User: A phenylalanine on one of the target's helices, with a loop tyrosine close by, marks this site. The target is an ATPase AAA-type core domain-containing protein from a viral metagenome.

Target sequence: MICASSDIAIAISSWQQYLTSEDYAYLIQFIENIKNDISNDRMIILAGPSGTGKSTIVEHISSYLGDELCGNCPMSGELIYDETIKKLGIFQGIDEISRSKKNNQAIINFIKYKQSFIAQTNHIERVNANLLQYSKVIMMTHVF

Starting minibinder: SLSPEQIPEIIERMREIIRASGGRPSKAQRKELKRLFNLFNRAANASDGIDGTISADDLAFFN

The predicted pose of the binder on its target:
């Protein structure tokens, strides 16, 4: 259940216009798990072309969870090994999924230790099968 | 050599450094974060038996 200001509750409710009922329910459970310190067994991959709302969903989730629960991984998988980790937390946004097996294994390791991730990609076909085993893929088809 | 209970502690140590820095870690703090990141991944791989998994690319590298 979303308990937030009316602006963010309205924004999250609007996802129902663009996502399937299944994908919407999954996203809601995913962010409620984070808020309740319950692990998510899979990360989320928002897949689709530019302009389909991937960044917007991530921004809404960040606003809902707040700075205490959110980190941002704005770059390729090099950020996972880069000394510039700003926030290692319960929620990590990934702007582009790395093709590196080592970086993907690091993400998988963090998932197993209760860290939650959302990633965006324009190229779902490039995501390694090992990472897909730990992922719920949400196909973004609506052009905003 | 790390127990399963000690692996989550590595994550908490990383979080403590990030909190102490106000989200802007110094050069020394970033070096320690990188060390802890690598330690975490080695320990997590070992706990799951992944250390024994060698890809064909890794094997070719040794030749």
């Amino acid at each position: 259940m979303i308990c937030a200001s009316s602006d963010i509750a309205i924004a999250i409710s609007s996802w129902q216009q663009y996502l399937t009922s299944e994908d919407y329910a999954y996203l809601i459970q995913f962010i409620e798990n984070i808020k309740n310190d319950i692990s998510n067994d899979r990360m989320i991959i928002l897949a689709g072309p530019s302009g389909t709302g991937k960044s917007t969903i991530v921004e809404h989730i960040s606003s809902y969870l707040g700075d205490e629960l959110c980190g941002n991984c704005p770059m390729s998988g090099e950020l996972i090994y880069d000394e510039t980790i700003k926030k290692l937390g319960i929620f990590q946004g990934i702007d582009e999924i790395s093709r590196s097996k080592k970086n993907n294994q690091a993400i998988i390791n963090f998932i197993k230790y209760k860290q939650s991730f959302i990633a965006q990609t324009n190229h779902i076909e490039r995501v390694n099968a090992n990472l897909l085993q730990y992922s719920k893929v949400i196909m973004m088809t609506h052009v905003f | 050599s790390l127990s399963p209970e000690q692996i989550p502690e590595i994550i908490e140590r990383m979080r403590e450094i990030i909190r102490a820095s106000g989200g802007r870690p110094s050069k020394a703090q970033r070096k320690e974060l990188k060390r802890l990141f690598n330690l975490f991944n080695r320990a997590a791989n070992a706990s799951d038996g992944i250390d024994g998994t060698i890809s064909a690319d890794d094997l070719a590298f040794f030749n």

How do they meet?

Model: Every structure and binding effect here is computed, not measured. The binder's first helix lies against target L88, F110 and Y113, while its second brings F37 and F40 onto that central F110. The binder has 63 residues; here, numbers up to 63 are the binder's and higher ones the target's. Each mutant is compared with the incumbent, the best design so far.

User: I7 touches Y113, R15 hydrogen-bonds to Q115 and the L88 backbone, K31 has no steady partner, and F37 meets I80, Y81 and F110. If I introduce I7V, R15Q, K31H and F37Y, does predicted binding go down?

Model: Yes, it drops sharply, and no reliable bound structure emerges. Shortening R15 or burying a hydroxyl at 37 could be responsible, but the swaps cannot be separated.

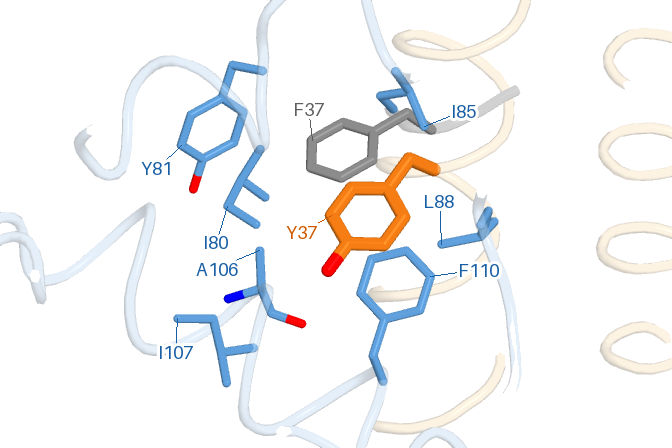
F37Y overlaid on the earlier pose near I80, Y81 and F110, with the old side chain gray, the new orange and target residues blue. Each close-up shows one of several predicted models, with close polar atoms joined by dashes; the text counts only contacts that most of the models share.

User: Take R15M, at that hydrogen-bonding arginine, with K34Q, where lysine grazes Y81. Would this mutant lose grip in the model?

Model: Yes, its predicted grip loosens greatly, leaving its placement uncertain. Methionine cannot replace arginine's hydrogen bonds, a plausible cause.

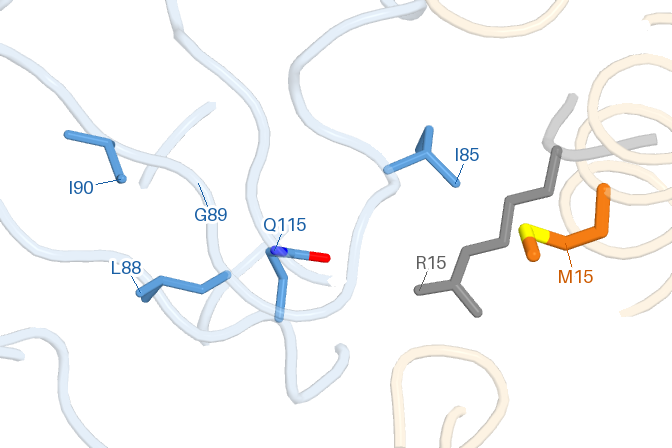
R15M near target L88, G89 and Q115.

User: P8 rests on Y113, and I18 on L88. Tell me whether P8E with I18V leaves predicted binding better or worse.

Model: Better, and both swaps enter the incumbent. E8 only brushes Y113, V18 meets I85, and R15 sits near the like-charged K87. These contacts do not explain the gain.

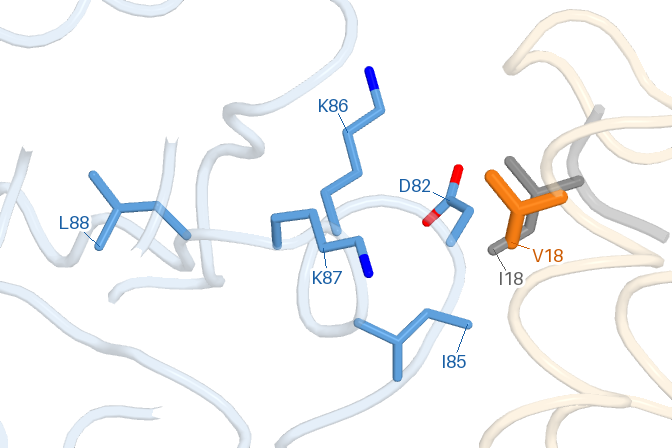
I18V near target I85, K87 and L88.

User: M14 now touches I85, while F40 lies against N109, F110 and Y113. Is it correct that M14Y with F40N outperforms the incumbent?

Model: No, it is predicted to underperform badly, with no dependable pose. Small, polar asparagine probably cannot replace the ring at 40, and tyrosine may crowd position 14.

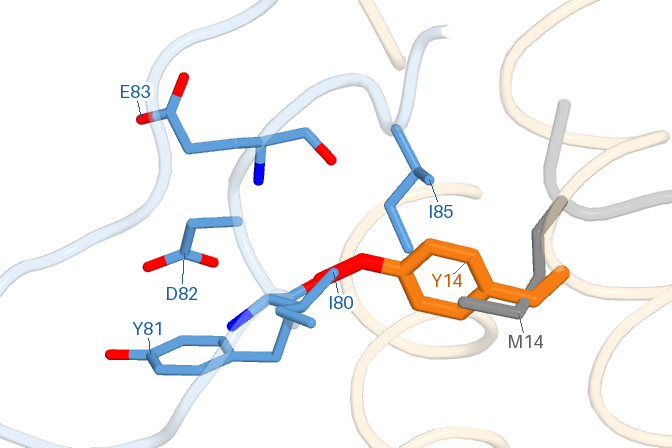
M14Y near target I80, Y81 and I85.

User: P4 skims Y113, I7 rests on it, F37 contacts L79, I80 and F110, and D48 forms a salt bridge with K112. Does combining P4I, I7Y, F37V and D48Y strengthen the modelled hold?

Model: No, predicted binding gets much weaker, with no clear docking. Removing both an aromatic ring and a charge pair is the likely cost.

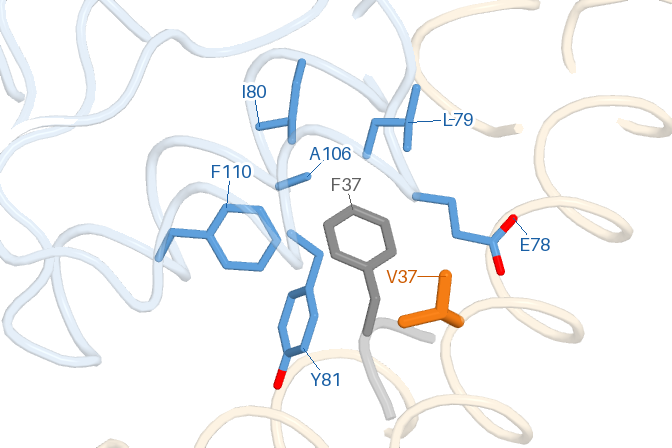
F37V near target L79, I80 and F110.

User: Suppose F40L and D48A replace the ring on N109, F110 and Y113 and the bridge to K112. Would this be a poorer binder?

Model: Yes, far poorer by prediction. L40 keeps F110 and Y113 but loses N109, the salt bridge disappears, and I11 leaves F110. New backbone hydrogen bonds from L40 and A44 to Y113 apparently cannot compensate.

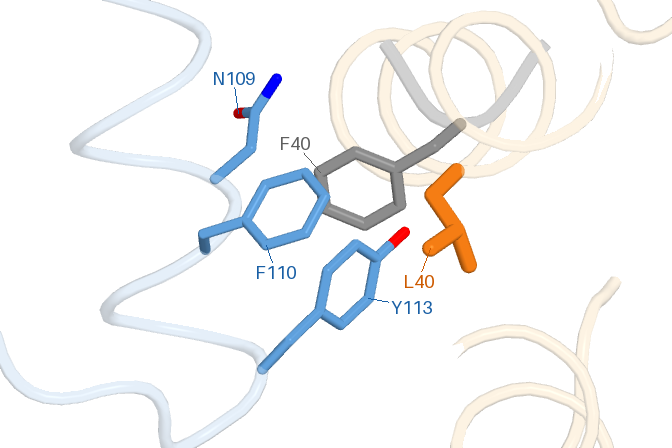
F40L near target N109, F110 and Y113.

User: F37 and F40 share F110, D48 pairs with K112, and loop residue I50 grazes Q105. If I introduce F37I, F40W, D48E and I50V, does computed binding go down?

Model: Yes, it falls steeply, and the model settles on no arrangement. The swaps preserve hydrophobicity or charge, which suggests that shape and reach matter too.

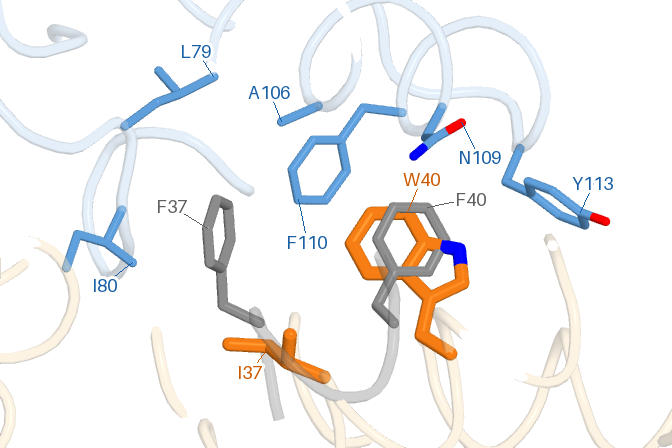
F40W and F37I overlaid on the earlier pose near target L79, F110 and Y113.

User: I11 sits against F110 and Y113, and S47 just reaches Y113. Would a mutant with I11P and S47A lose its modelled grip?

Model: No, its predicted grip tightens, making it the incumbent. The binder shifts: P11 keeps F110, M14 gains L88, and R15 settles against L88 and G89, away from K87. A47 remains marginal. Proline often disrupts helices, but here it may reseat the first one, though neither swap is tested alone.

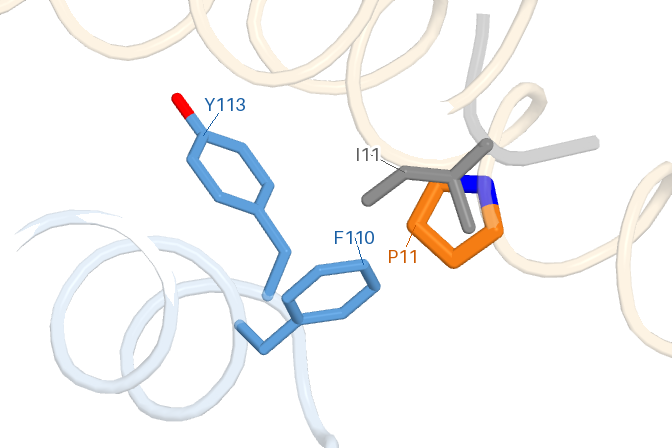
I11P near target F110 and Y113.

User: I7 still touches Y113, and F37 now meets L79, I80, A106 and F110. Tell me whether I7N with F37M comes out better or worse.

Model: Far worse, as computed, and without a trustworthy pose. A polar residue at 7 and a flexible chain at 37 probably cover these nonpolar surfaces poorly.

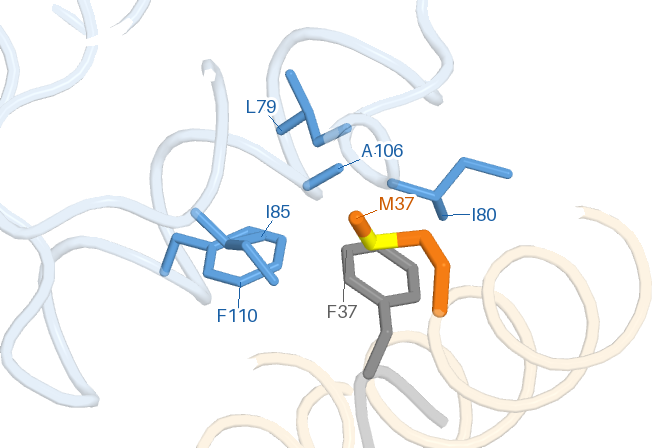
F37M near target L79, A106 and F110.

User: P11 contacts F110, as does F40 along with N109 and Y113. Is it correct that P11T with F40Q beats the incumbent?

Model: No, it is predicted to underperform. Both new residues touch F110, and Q40 hydrogen-bonds to the N109 backbone but loses Y113. The binder shifts, gaining contacts elsewhere while M14 and R15 lose their packing against L88. Those losses may outweigh the gains.

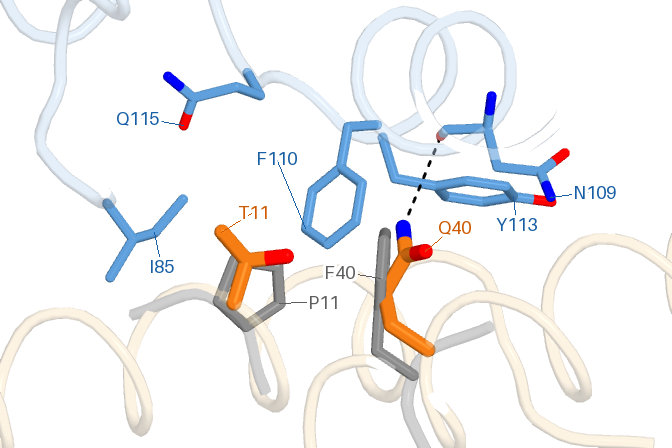
F40Q and P11T near target N109, F110 and Y113.

User: N41 touches A106 and hydrogen-bonds to N109, F37 fills the patch from L79 to F110, I50 skims Q105, and loop residue G22 has no steady contact. Do G22T, F37M, N41W and I50N together strengthen predicted binding?

Model: No, it gets much weaker. In a shifted pose, M37 keeps only F110, while W41 meets K102, Q105 and A106 without the N109 bond. Packing against L88 is lost too. The bulky tryptophan may displace a binder already short of its ring at 37.

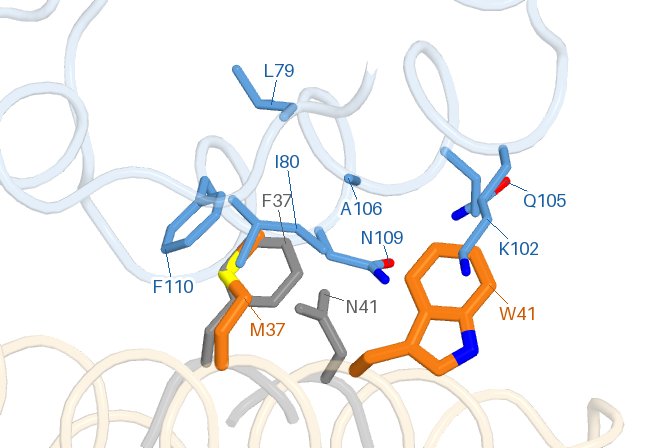
F37M and N41W near target K102, A106, N109 and F110.

User: I7 and F40 both lean on Y113, whereas G22 and R30 lack steady partners. Suppose I7E, G22T, R30E and F40Y are present. Is the binder poorer?

Model: Yes, much poorer in the prediction, with no credible placement. A charge at 7 or an extra hydroxyl at 40 could disturb the packing around Y113.

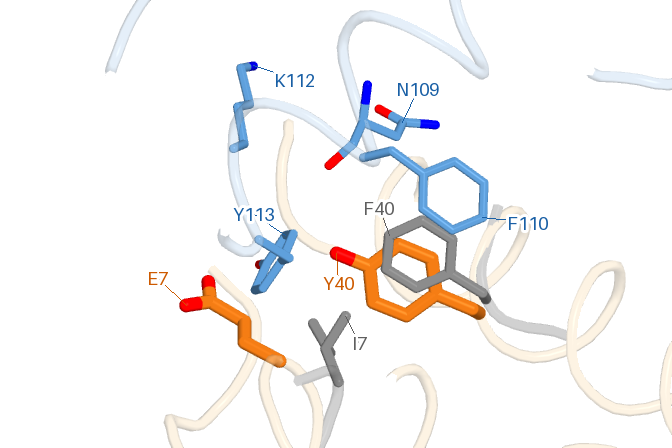
F40Y and I7E overlaid on the earlier pose near target N109, F110 and Y113.

User: So if I introduce just I7E and F37Y, at residues touching Y113 and the F110 patch respectively, does modelled binding go down?

Model: Yes, it drops heavily, and the pose is unresolved. Both swaps add polar groups at nonpolar contacts, where shedding water is probably costly.

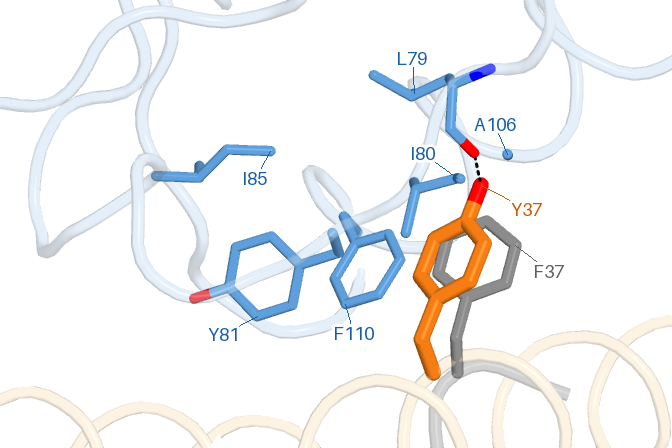
F37Y near target L79, I80, A106 and F110.

User: V18 now lies against K86 and K87, and I7 against Y113. Would I7F with V18F loosen the computed grip?

Model: Yes, considerably, and no convincing complex is predicted. Both positions stay hydrophobic, so excess bulk is a likely explanation.

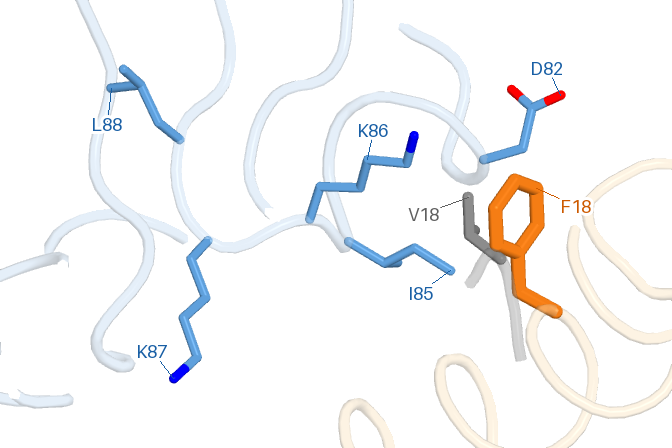
V18F near target K86, K87 and L88.

User: E8 now touches K114 and forms a salt bridge with it. K31, D51 and T53 make no lasting contact. Tell me whether E8L, K31R, D51E and T53D leave predicted binding better or worse.

Model: Better, and all four join the incumbent. L8 gives up the salt bridge but lies against both Y113 and K114. That nonpolar coverage may explain the gain, though the other swaps, still off the interface, could contribute.

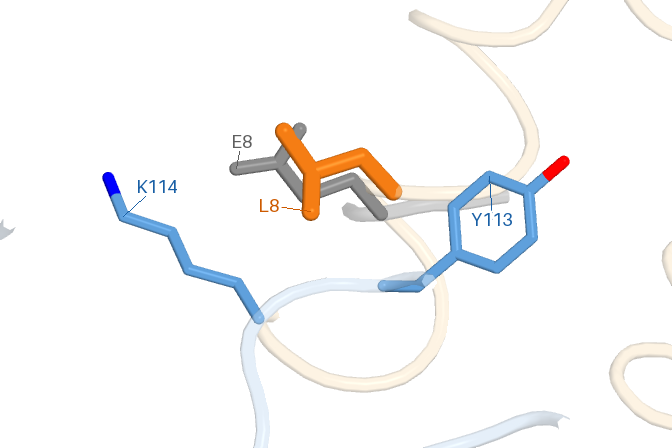
E8L near target Y113 and K114.

User: L8 covers Y113 and K114, K34 rests on Y81, I50 brushes Q105, and P25 has no steady partner. Is it correct that L8Y, P25V, K34W and I50Y together outperform the incumbent?

Model: No, this mutant is predicted to underperform. Each position keeps the same partners or lack of them, so the contacts leave the decline unexplained.

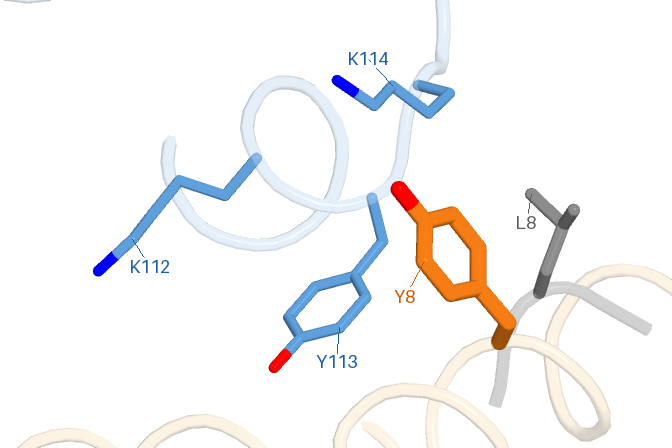
L8Y near target K112, Y113 and K114.

User: Which design ranks highest overall?

Model: The incumbent carrying P8L, I11P, I18V, K31R, S47A, D51E and T53D. It is predicted to bind far better than the start, with a confidently modelled interface.

Its sequence: SLSPEQILEIPERMREIVRASGGRPSKAQRRELKRLFNLFNRAANAADGIEGDISADDLAFFN

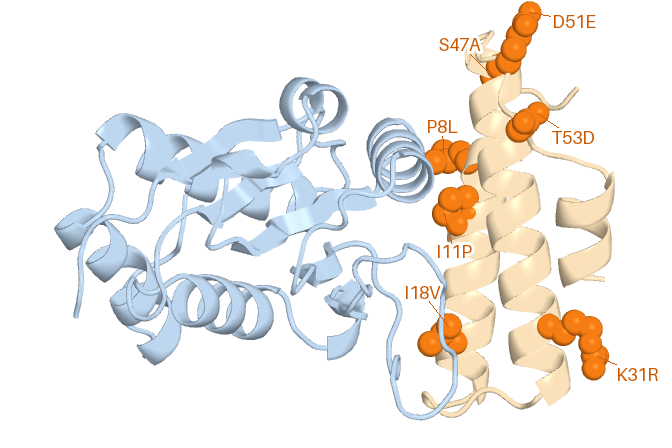
The final complex, target pale blue and binder pale orange, with side chains that differ from the start as orange spheres.

User: What does this target want from a binder?

Model: The predictions favor phenylalanines at binder positions 37 and 40 around target F110, bordered by N41 and N45 hydrogen-bonding to N109 and by D48 pairing with K112. On the first helix they favor modest nonpolar side chains: I7 and L8 against Y113, P11 and M14 against F110, and V18 against K87 and L88. Arginine suits position 15, where it lies along the L88 to I90 loop and hydrogen-bonds to Q115.

They argue against replacing I7, R15, F37, F40 or D48, even with similar residues, and against large rings at 14, 18 or 41. Every mutant with such a swap ranks lower, although each carries several changes, so the case is strongest where the pattern repeats most: isoleucine at 7 and phenylalanine at 37 and 40.